# Nanobody substitutions against a Paenibacillus flagellar protein

The surface this nanobody covers on its target, a flagellar protein from Paenibacillus, is formed by two helical stretches, the loop between them, and the helix and short tail that end the chain shown. It mixes hydrophobic side chains with basic residues and exposed backbone.

Target sequence: MTLCNCERCGQLFITKFEKRCKACSQLQLNESHKVKDFVRNHPHATLIEVYHQTGVSLKTIKELMRA

Starting nanobody: AVQLQASGGGFVQPGGSLRLSCAASGFTFSSYNMGWFRQAPGKEREFVSAIYLVLGLTYYADSVKGRFTISRDNSKNTVYLQMNSLRAEDTATYYCARRRPDYTDVWPKEPDYDVWGQGTQVTVSS

Predicted structure:
Amino acid sequence: MTLCNCERCGQLFITKFEKRCKACSQLQLNESHKVKDFVRNHPHATLIEVYHQTGVSLKTIKELMRA
Amino acid sequence: AVQLQASGGGFVQPGGSLRLSCAASGFTFSSYNMGWFRQAPGKEREFVSAIYLVLGLTYYADSVKGRFTISRDNSKNTVYLQMNSLRAEDTATYYCARRRPDYTDVWPKEPDYDVWGQGTQVTVSS
């Protein structure tokens, strides 16, 4: 267990393996849910439209939809 | 060299089933969205199905919804297409393809795909 900086918010937290603090991990899950729900209902949307309609960053959207 | 090898095609009666496989080599398979397209003689190549791994999303052309299922196994570098309730109009050469990561739309478009398999023939005899 070591002190690490959260890769998203920069706050220090104690972890062995995690890249994000608990709050940012929860935010990522919430963002994943928003993106998934939107693209299921709007299969012809552009990634720019997903960004505008969900408020999730393009970086996160591309990470979620890349694979 | 980057390659996609499709297999599992054949002759089948209407109502029958086939399972296509597409083995990938020469690239990090788990980093790419994959899809299936098909082309009947004298027709343009058309979208069949696509799979997004991280979100667990699958997309299907309306003509195959409920009959075809796409899946992938990253440990085997393989994407599959399970085809049930086959019809004569499903007769085509089926191609698997790798989607470029710089795509801009949710819905897969043929120009998004940069690597194509040689295809496997599916013939549904009436």

All structures and binding outcomes here come from computation rather than measurement. Numbering is sequential along each chain, with no antibody scheme applied. Each design is made from, and compared with, the best one so far, called the parent sequence.

## V106->L

V106->L yields a binder predicted to be looser than the parent sequence. In CDR3, the valine sits among target V39, P43, A45 and M65 while its backbone hydrogen-bonds to that of A45. The leucine variant has no reliable pose, but the extra carbon plausibly crowds a closely fitted site.

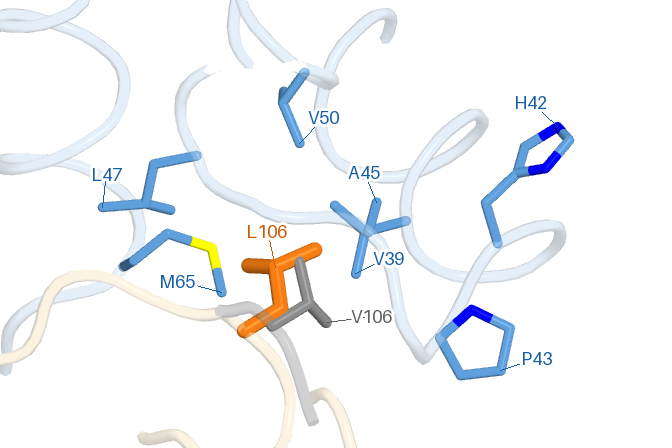
V106->L near target V39, P43, A45 and M65, with the old side chain gray, the new one orange and target residues blue. These views use one predicted model apiece and draw its polar contacts as dashes; a bond that most other predictions lack is treated as absent in the text.

## S31->L

The predicted affinity conferred by S31->L trails that of the parent sequence. This CDR1 serine only grazes target R66, and the variant cannot be placed with confidence, so the contacts do not explain the loss.

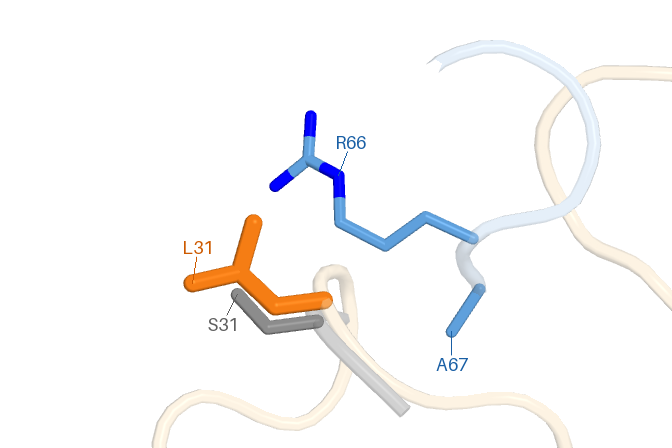
S31->L beside target R66 and A67.

## Y59->R

The modelled interaction of the Y59->R variant loses strength against the parent sequence. The CDR2 tyrosine lies against target P43 and hydrogen-bonds to the V39 backbone. Arginine's placement is uncertain, but it gives up an aromatic ring, generally a good partner for proline.

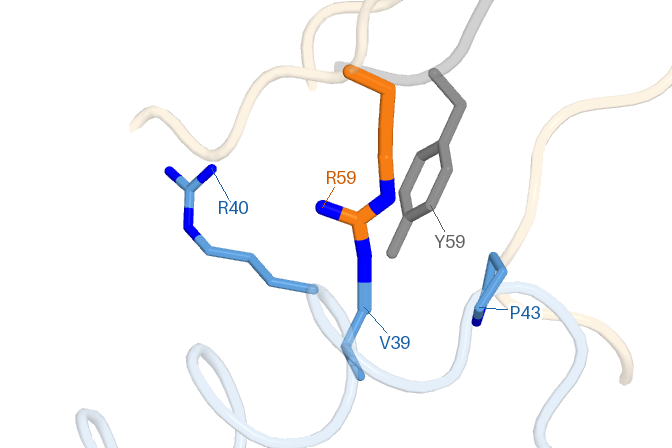
Y59->R with target V39, R40 and P43.

## N33->D

Per the model, N33->D probably impairs recognition of the target. The CDR1 asparagine hydrogen-bonds to the backbone of target M65 and R66 and rests against A67. No dependable pose emerges for aspartate, which is similar in size but cannot donate a side-chain hydrogen bond, a likely handicap near backbone carbonyls.

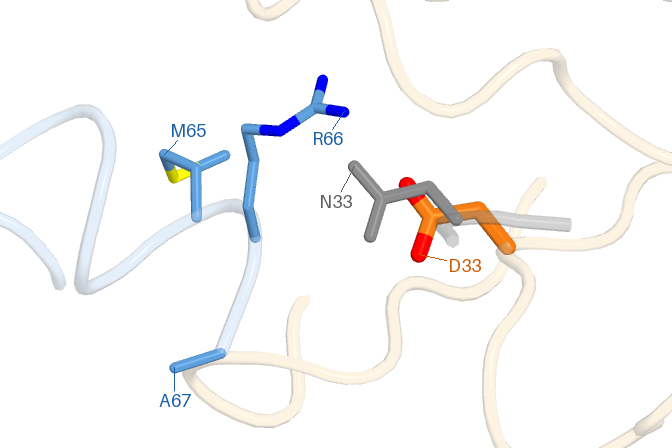
N33->D with target M65, R66 and A67.

## W107->F

Think of W107->F as a predicted downgrade to binding here. The CDR3 tryptophan covers target P43 and H44 and makes a backbone-to-backbone hydrogen bond with P43. A smaller ring may support that contact less well in this parent sequence, although the variant's pose is too uncertain to tell.

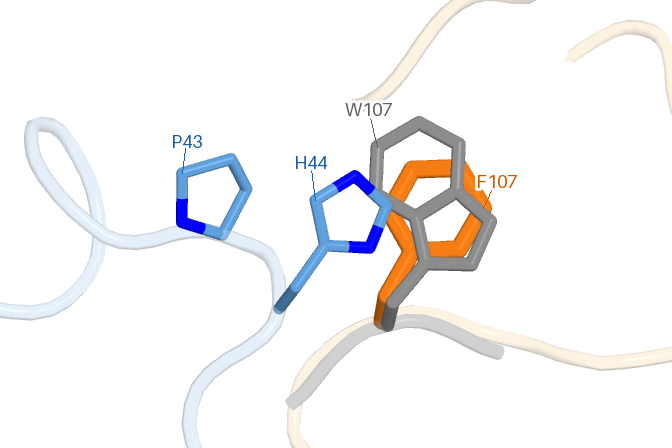
W107->F against target P43 and H44.

## V106->G

For V106->G, the computed binding outlook is likely negative. Glycine removes the side chain that fits among target V39, P43, A45 and M65, and no clear pose results. Since leucine also loses, I infer that this site needs filling, but only with about a valine's bulk.

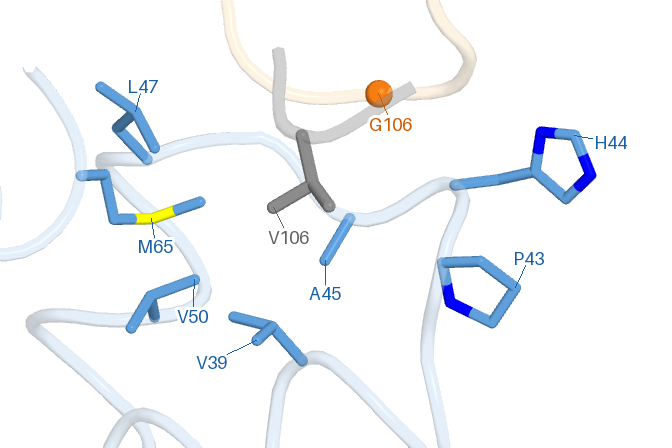
V106->G laid onto the parent's pose, among target V39, P43, A45 and M65.

## Y103->A

With Y103->A, the nanobody is expected to bind more loosely than the parent sequence. This CDR3 tyrosine lies against target L47 and M65 and hydrogen-bonds to the M65 backbone. The variant's position is unresolved, but a methyl group is probably too short to replace the ring.

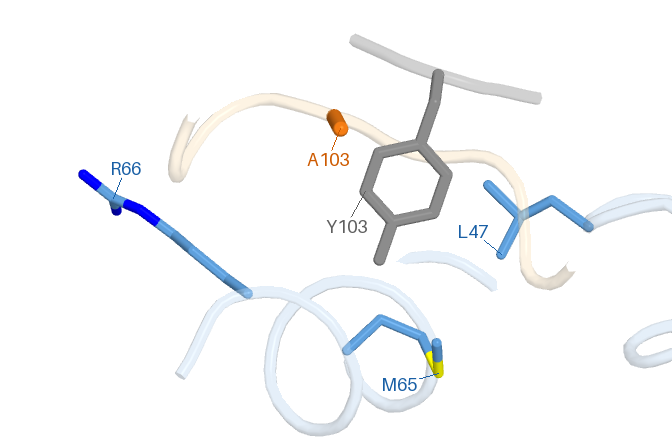
Y103->A near target L47, M65 and R66.

## Y103->S

The computed affinity with Y103->S falls below that of the parent sequence. Serine retains a hydroxyl but lacks the ring that meets target L47 and M65. With no trustworthy pose to inspect, I can only infer that a hydroxyl on a short side chain is insufficient.

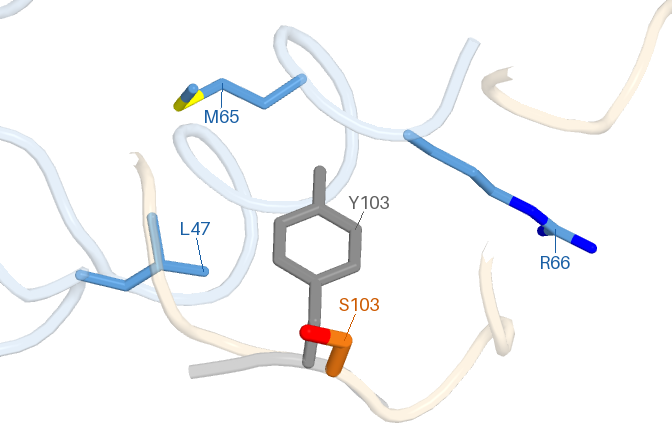
Y103->S laid onto the parent's pose, near target L47, M65 and R66.

## D105->T

The D105->T variant makes a weaker predicted interaction than the parent sequence. The CDR3 aspartate only brushes target A45, T46 and L47, and the variant has no settled pose. The contacts offer little explanation, though a branched threonine might alter the loop's shape.

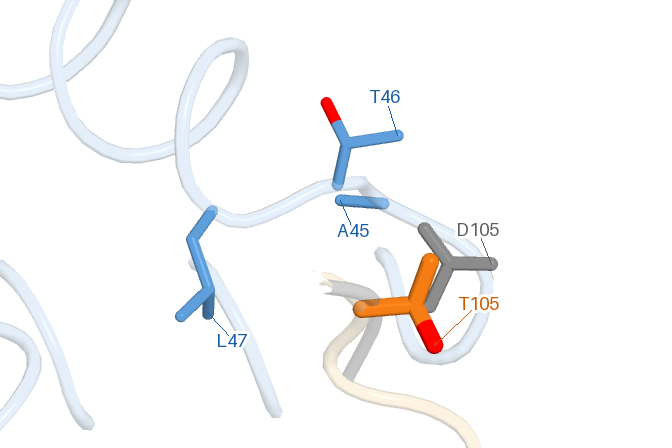
D105->T alongside target A45, T46 and L47.

## Y103->R

According to the model, Y103->R probably weakens recognition. Arginine has the length that alanine and serine lack, yet it cannot be positioned reliably. Its flexible, charged side chain seems a poor replacement for a ring lying on hydrophobic target L47 and M65.

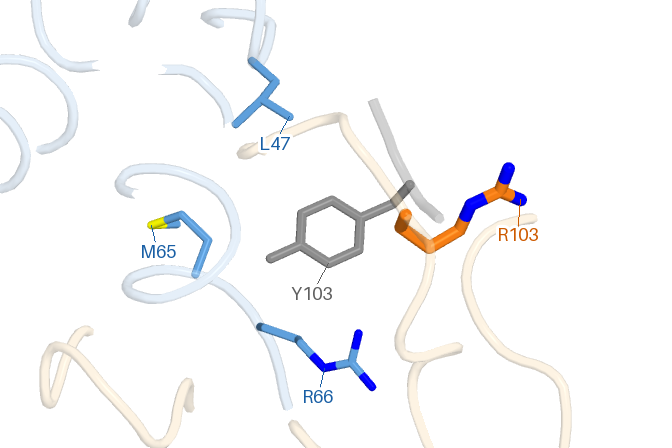
Y103->R near target L47, M65 and R66.

## W107->T

Read W107->T as a step down in predicted binding. Threonine has no broad, flat face to lay over target P43 and H44 as tryptophan does. That lost surface is a plausible cause, though the variant's own contacts are uncertain.

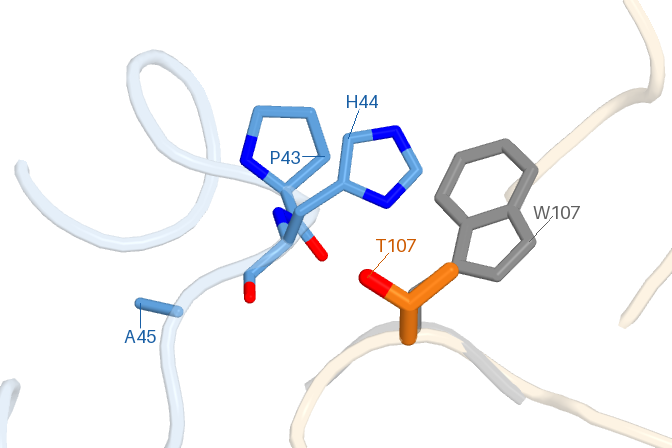
W107->T laid onto the parent's pose, by target P43, H44 and A45.

## Y59->K

The modelled outlook for Y59->K is likely unfavorable. Lysine lacks the ring and hydroxyl that tyrosine offers target P43 and the V39 backbone, and it gives no convincing pose. Both basic replacements lose, perhaps from the missing ring, perhaps from positive charge near target R40.

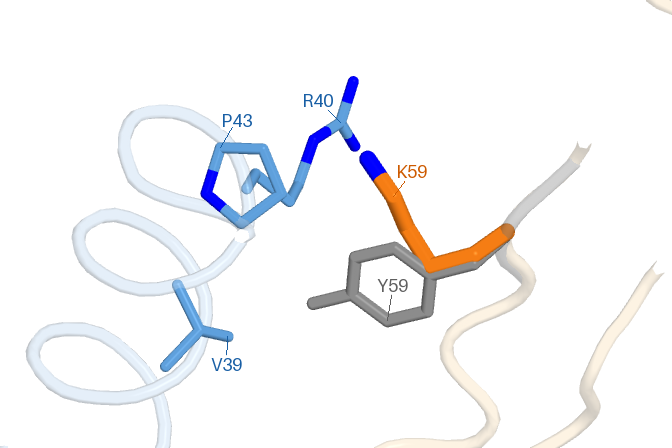
Y59->K laid onto the parent's pose, with target V39, R40 and P43.

## R100->K

R100->K yields a binder predicted to be tighter than the parent sequence. Neither residue at this CDR3 position keeps a steady contact with the target, so the contacts do not explain the gain. Lysine preserves the charge with a smaller end group, and might act through loop conformation. The substitution is carried forward.

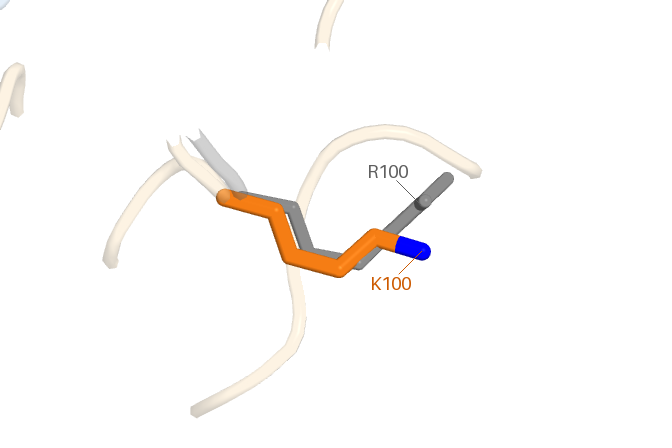
R100->K, with no target residue close enough to be drawn.

## Y103->V

The predicted affinity conferred by Y103->V falls far short of the parent sequence's. Valine is hydrophobic, but has neither tyrosine's reach across target L47 and M65 nor a hydroxyl to offer the M65 backbone. Its placement is uncertain, but the result suggests that hydrophobicity alone is not enough.

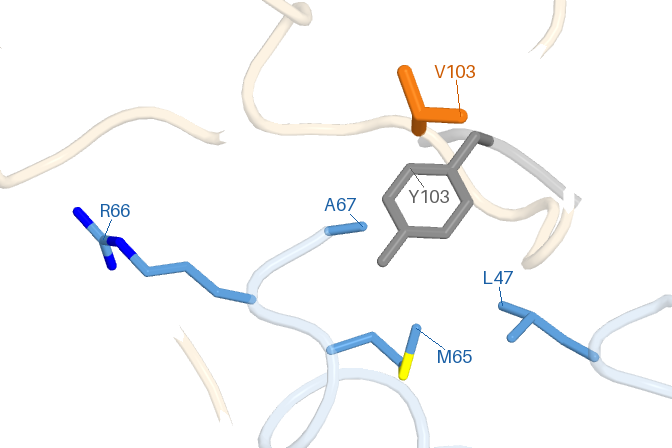
Y103->V near target L47, M65, R66 and A67.

## Y52->N

The modelled interaction of the Y52->N variant gains strength over the parent sequence. In CDR2, tyrosine leans on target M65, whereas asparagine hydrogen-bonds to that residue's backbone. A compact amide may suit the exposed end of the target helix better than a bulky ring. The gain comes even though binder N33 loses hydrogen bonds to the backbone of target R66 and A67. N52 joins K100 in the parent sequence.

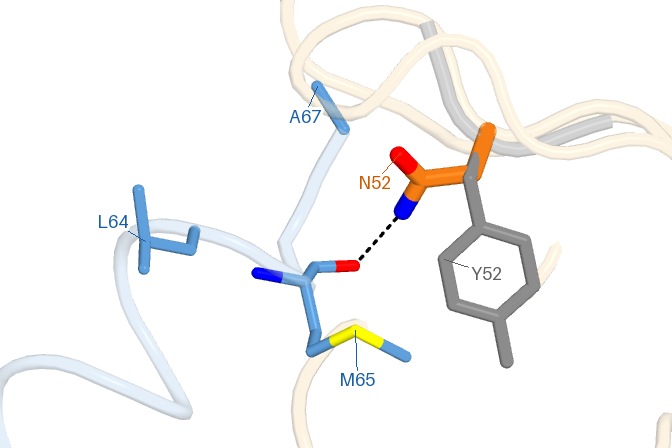
Y52->N with target L64, M65 and A67.

## Y103->S in the updated parent sequence

Per the model, Y103->S probably impairs recognition severely. Serine makes only glancing contact with target L47, giving up tyrosine's packing on L47 and M65 and its hydrogen bond to the M65 backbone. Binder L55 picks up a contact with target K36, apparently too little to compensate.

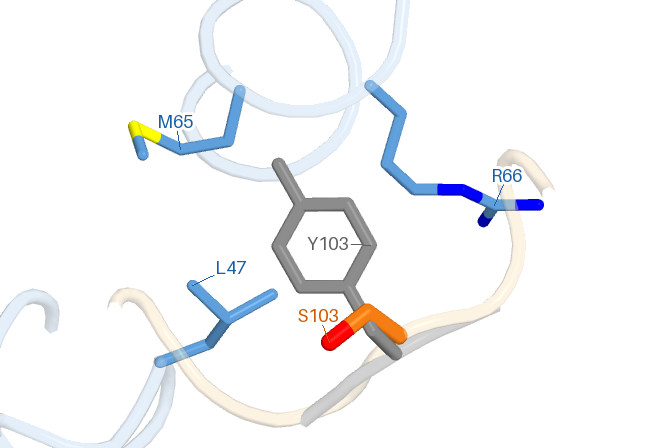
Y103->S beside target L47, M65 and R66.

## L53->A

Think of L53->A as a predicted upgrade to binding. The CDR2 leucine engages the target through a backbone-to-backbone hydrogen bond with A67, while alanine merely grazes R66. Losing that bond does not explain an improvement, though a smaller side chain may let the loop settle more comfortably beside the target's tail. A53 is carried forward with N52 and K100.

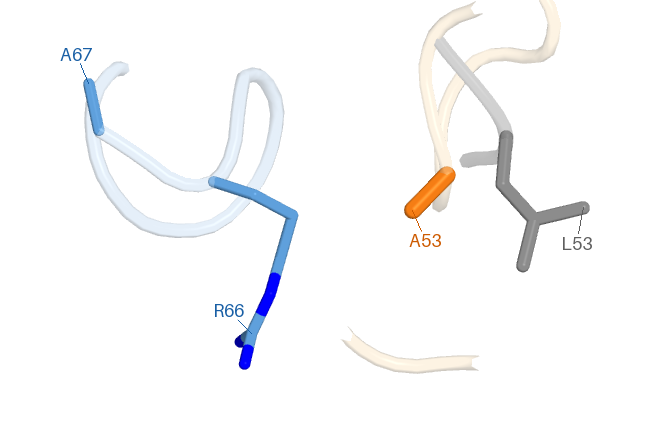
L53->A beside target R66 and A67.

## L57->Y

For L57->Y, the computed binding outlook is likely strongly negative. The CDR2 leucine rests on target K36 and V39, whereas tyrosine contacts V39 and R40. The larger, rigid ring thus shifts the contact along the helix, and I suspect it fits less well than leucine against V39 and the aliphatic part of K36.

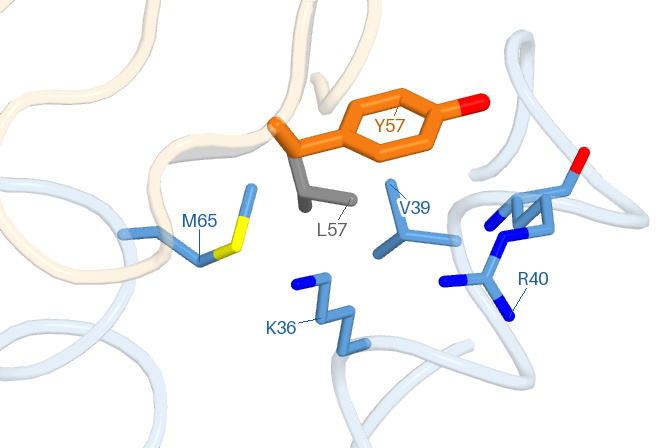
L57->Y with target K36, V39, R40 and M65.

## W107->F in the updated parent sequence

With W107->F, the nanobody is now predicted to bind about as tightly as the parent sequence. Phenylalanine keeps the packing against target P43 and H44 and the backbone hydrogen bond with P43. Elsewhere, binder Y59 gains contact with target V39, while binder N52 loses its hydrogen bond to target M65. The same substitution lost earlier, so the smaller ring's adequacy appears to depend on the rest of the binder. Tryptophan is retained.

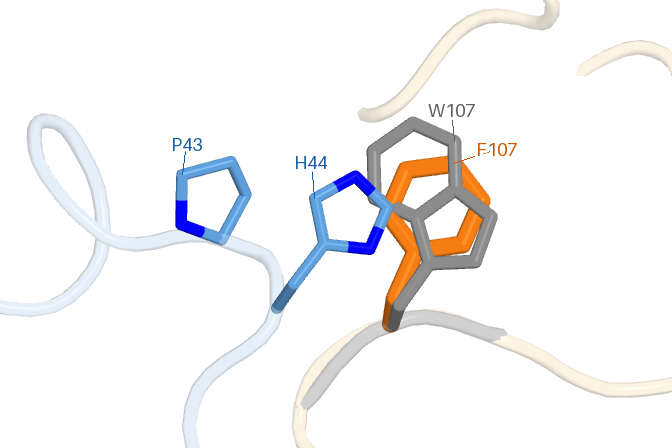
W107->F over target P43 and H44.

## The resulting design: Y52->N/L53->A/R100->K

The best design of the series carries Y52->N/L53->A/R100->K. It is predicted to bind far better than the starting nanobody, with moderate confidence in the modelled interface.

Final sequence: AVQLQASGGGFVQPGGSLRLSCAASGFTFSSYNMGWFRQAPGKEREFVSAINAVLGLTYYADSVKGRFTISRDNSKNTVYLQMNSLRAEDTATYYCARRKPDYTDVWPKEPDYDVWGQGTQVTVSS

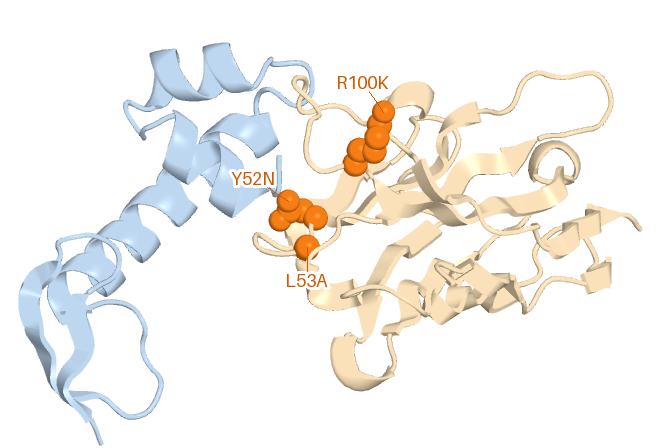
The whole final complex, with the target pale blue, the binder pale orange and the side chains of Y52->N/L53->A/R100->K as orange spheres.

## What this target wants from a binder

The predictions favor a CDR3 that pairs backbone with backbone, binder T104, V106 and W107 meeting target L47, A45 and P43 respectively. Binder position 106 does best with valine, rather than glycine or leucine. Position 107 favors an aromatic face over target P43 and H44, with tryptophan the safer choice. Position 103 favors tyrosine, which in the final complex lies against target M65, R66 and A67; small, branched and basic replacements all lose.

The backbone of target M65 is the polar focus, taking hydrogen bonds from binder N33, N52 and Y103, and neutral amides are preferred at 33 and 52. Binder V54, L55 and L57 add aliphatic packing on the target helices. Alanine at binder position 53 and lysine at 100 are also favored, for reasons the contacts leave open.

In the binder, the predictions argue against aspartate at 33, tyrosine at 57 and basic residues at 59. They also caution against treating light contacts as free to change, since both S31->L and D105->T reduce modelled binding.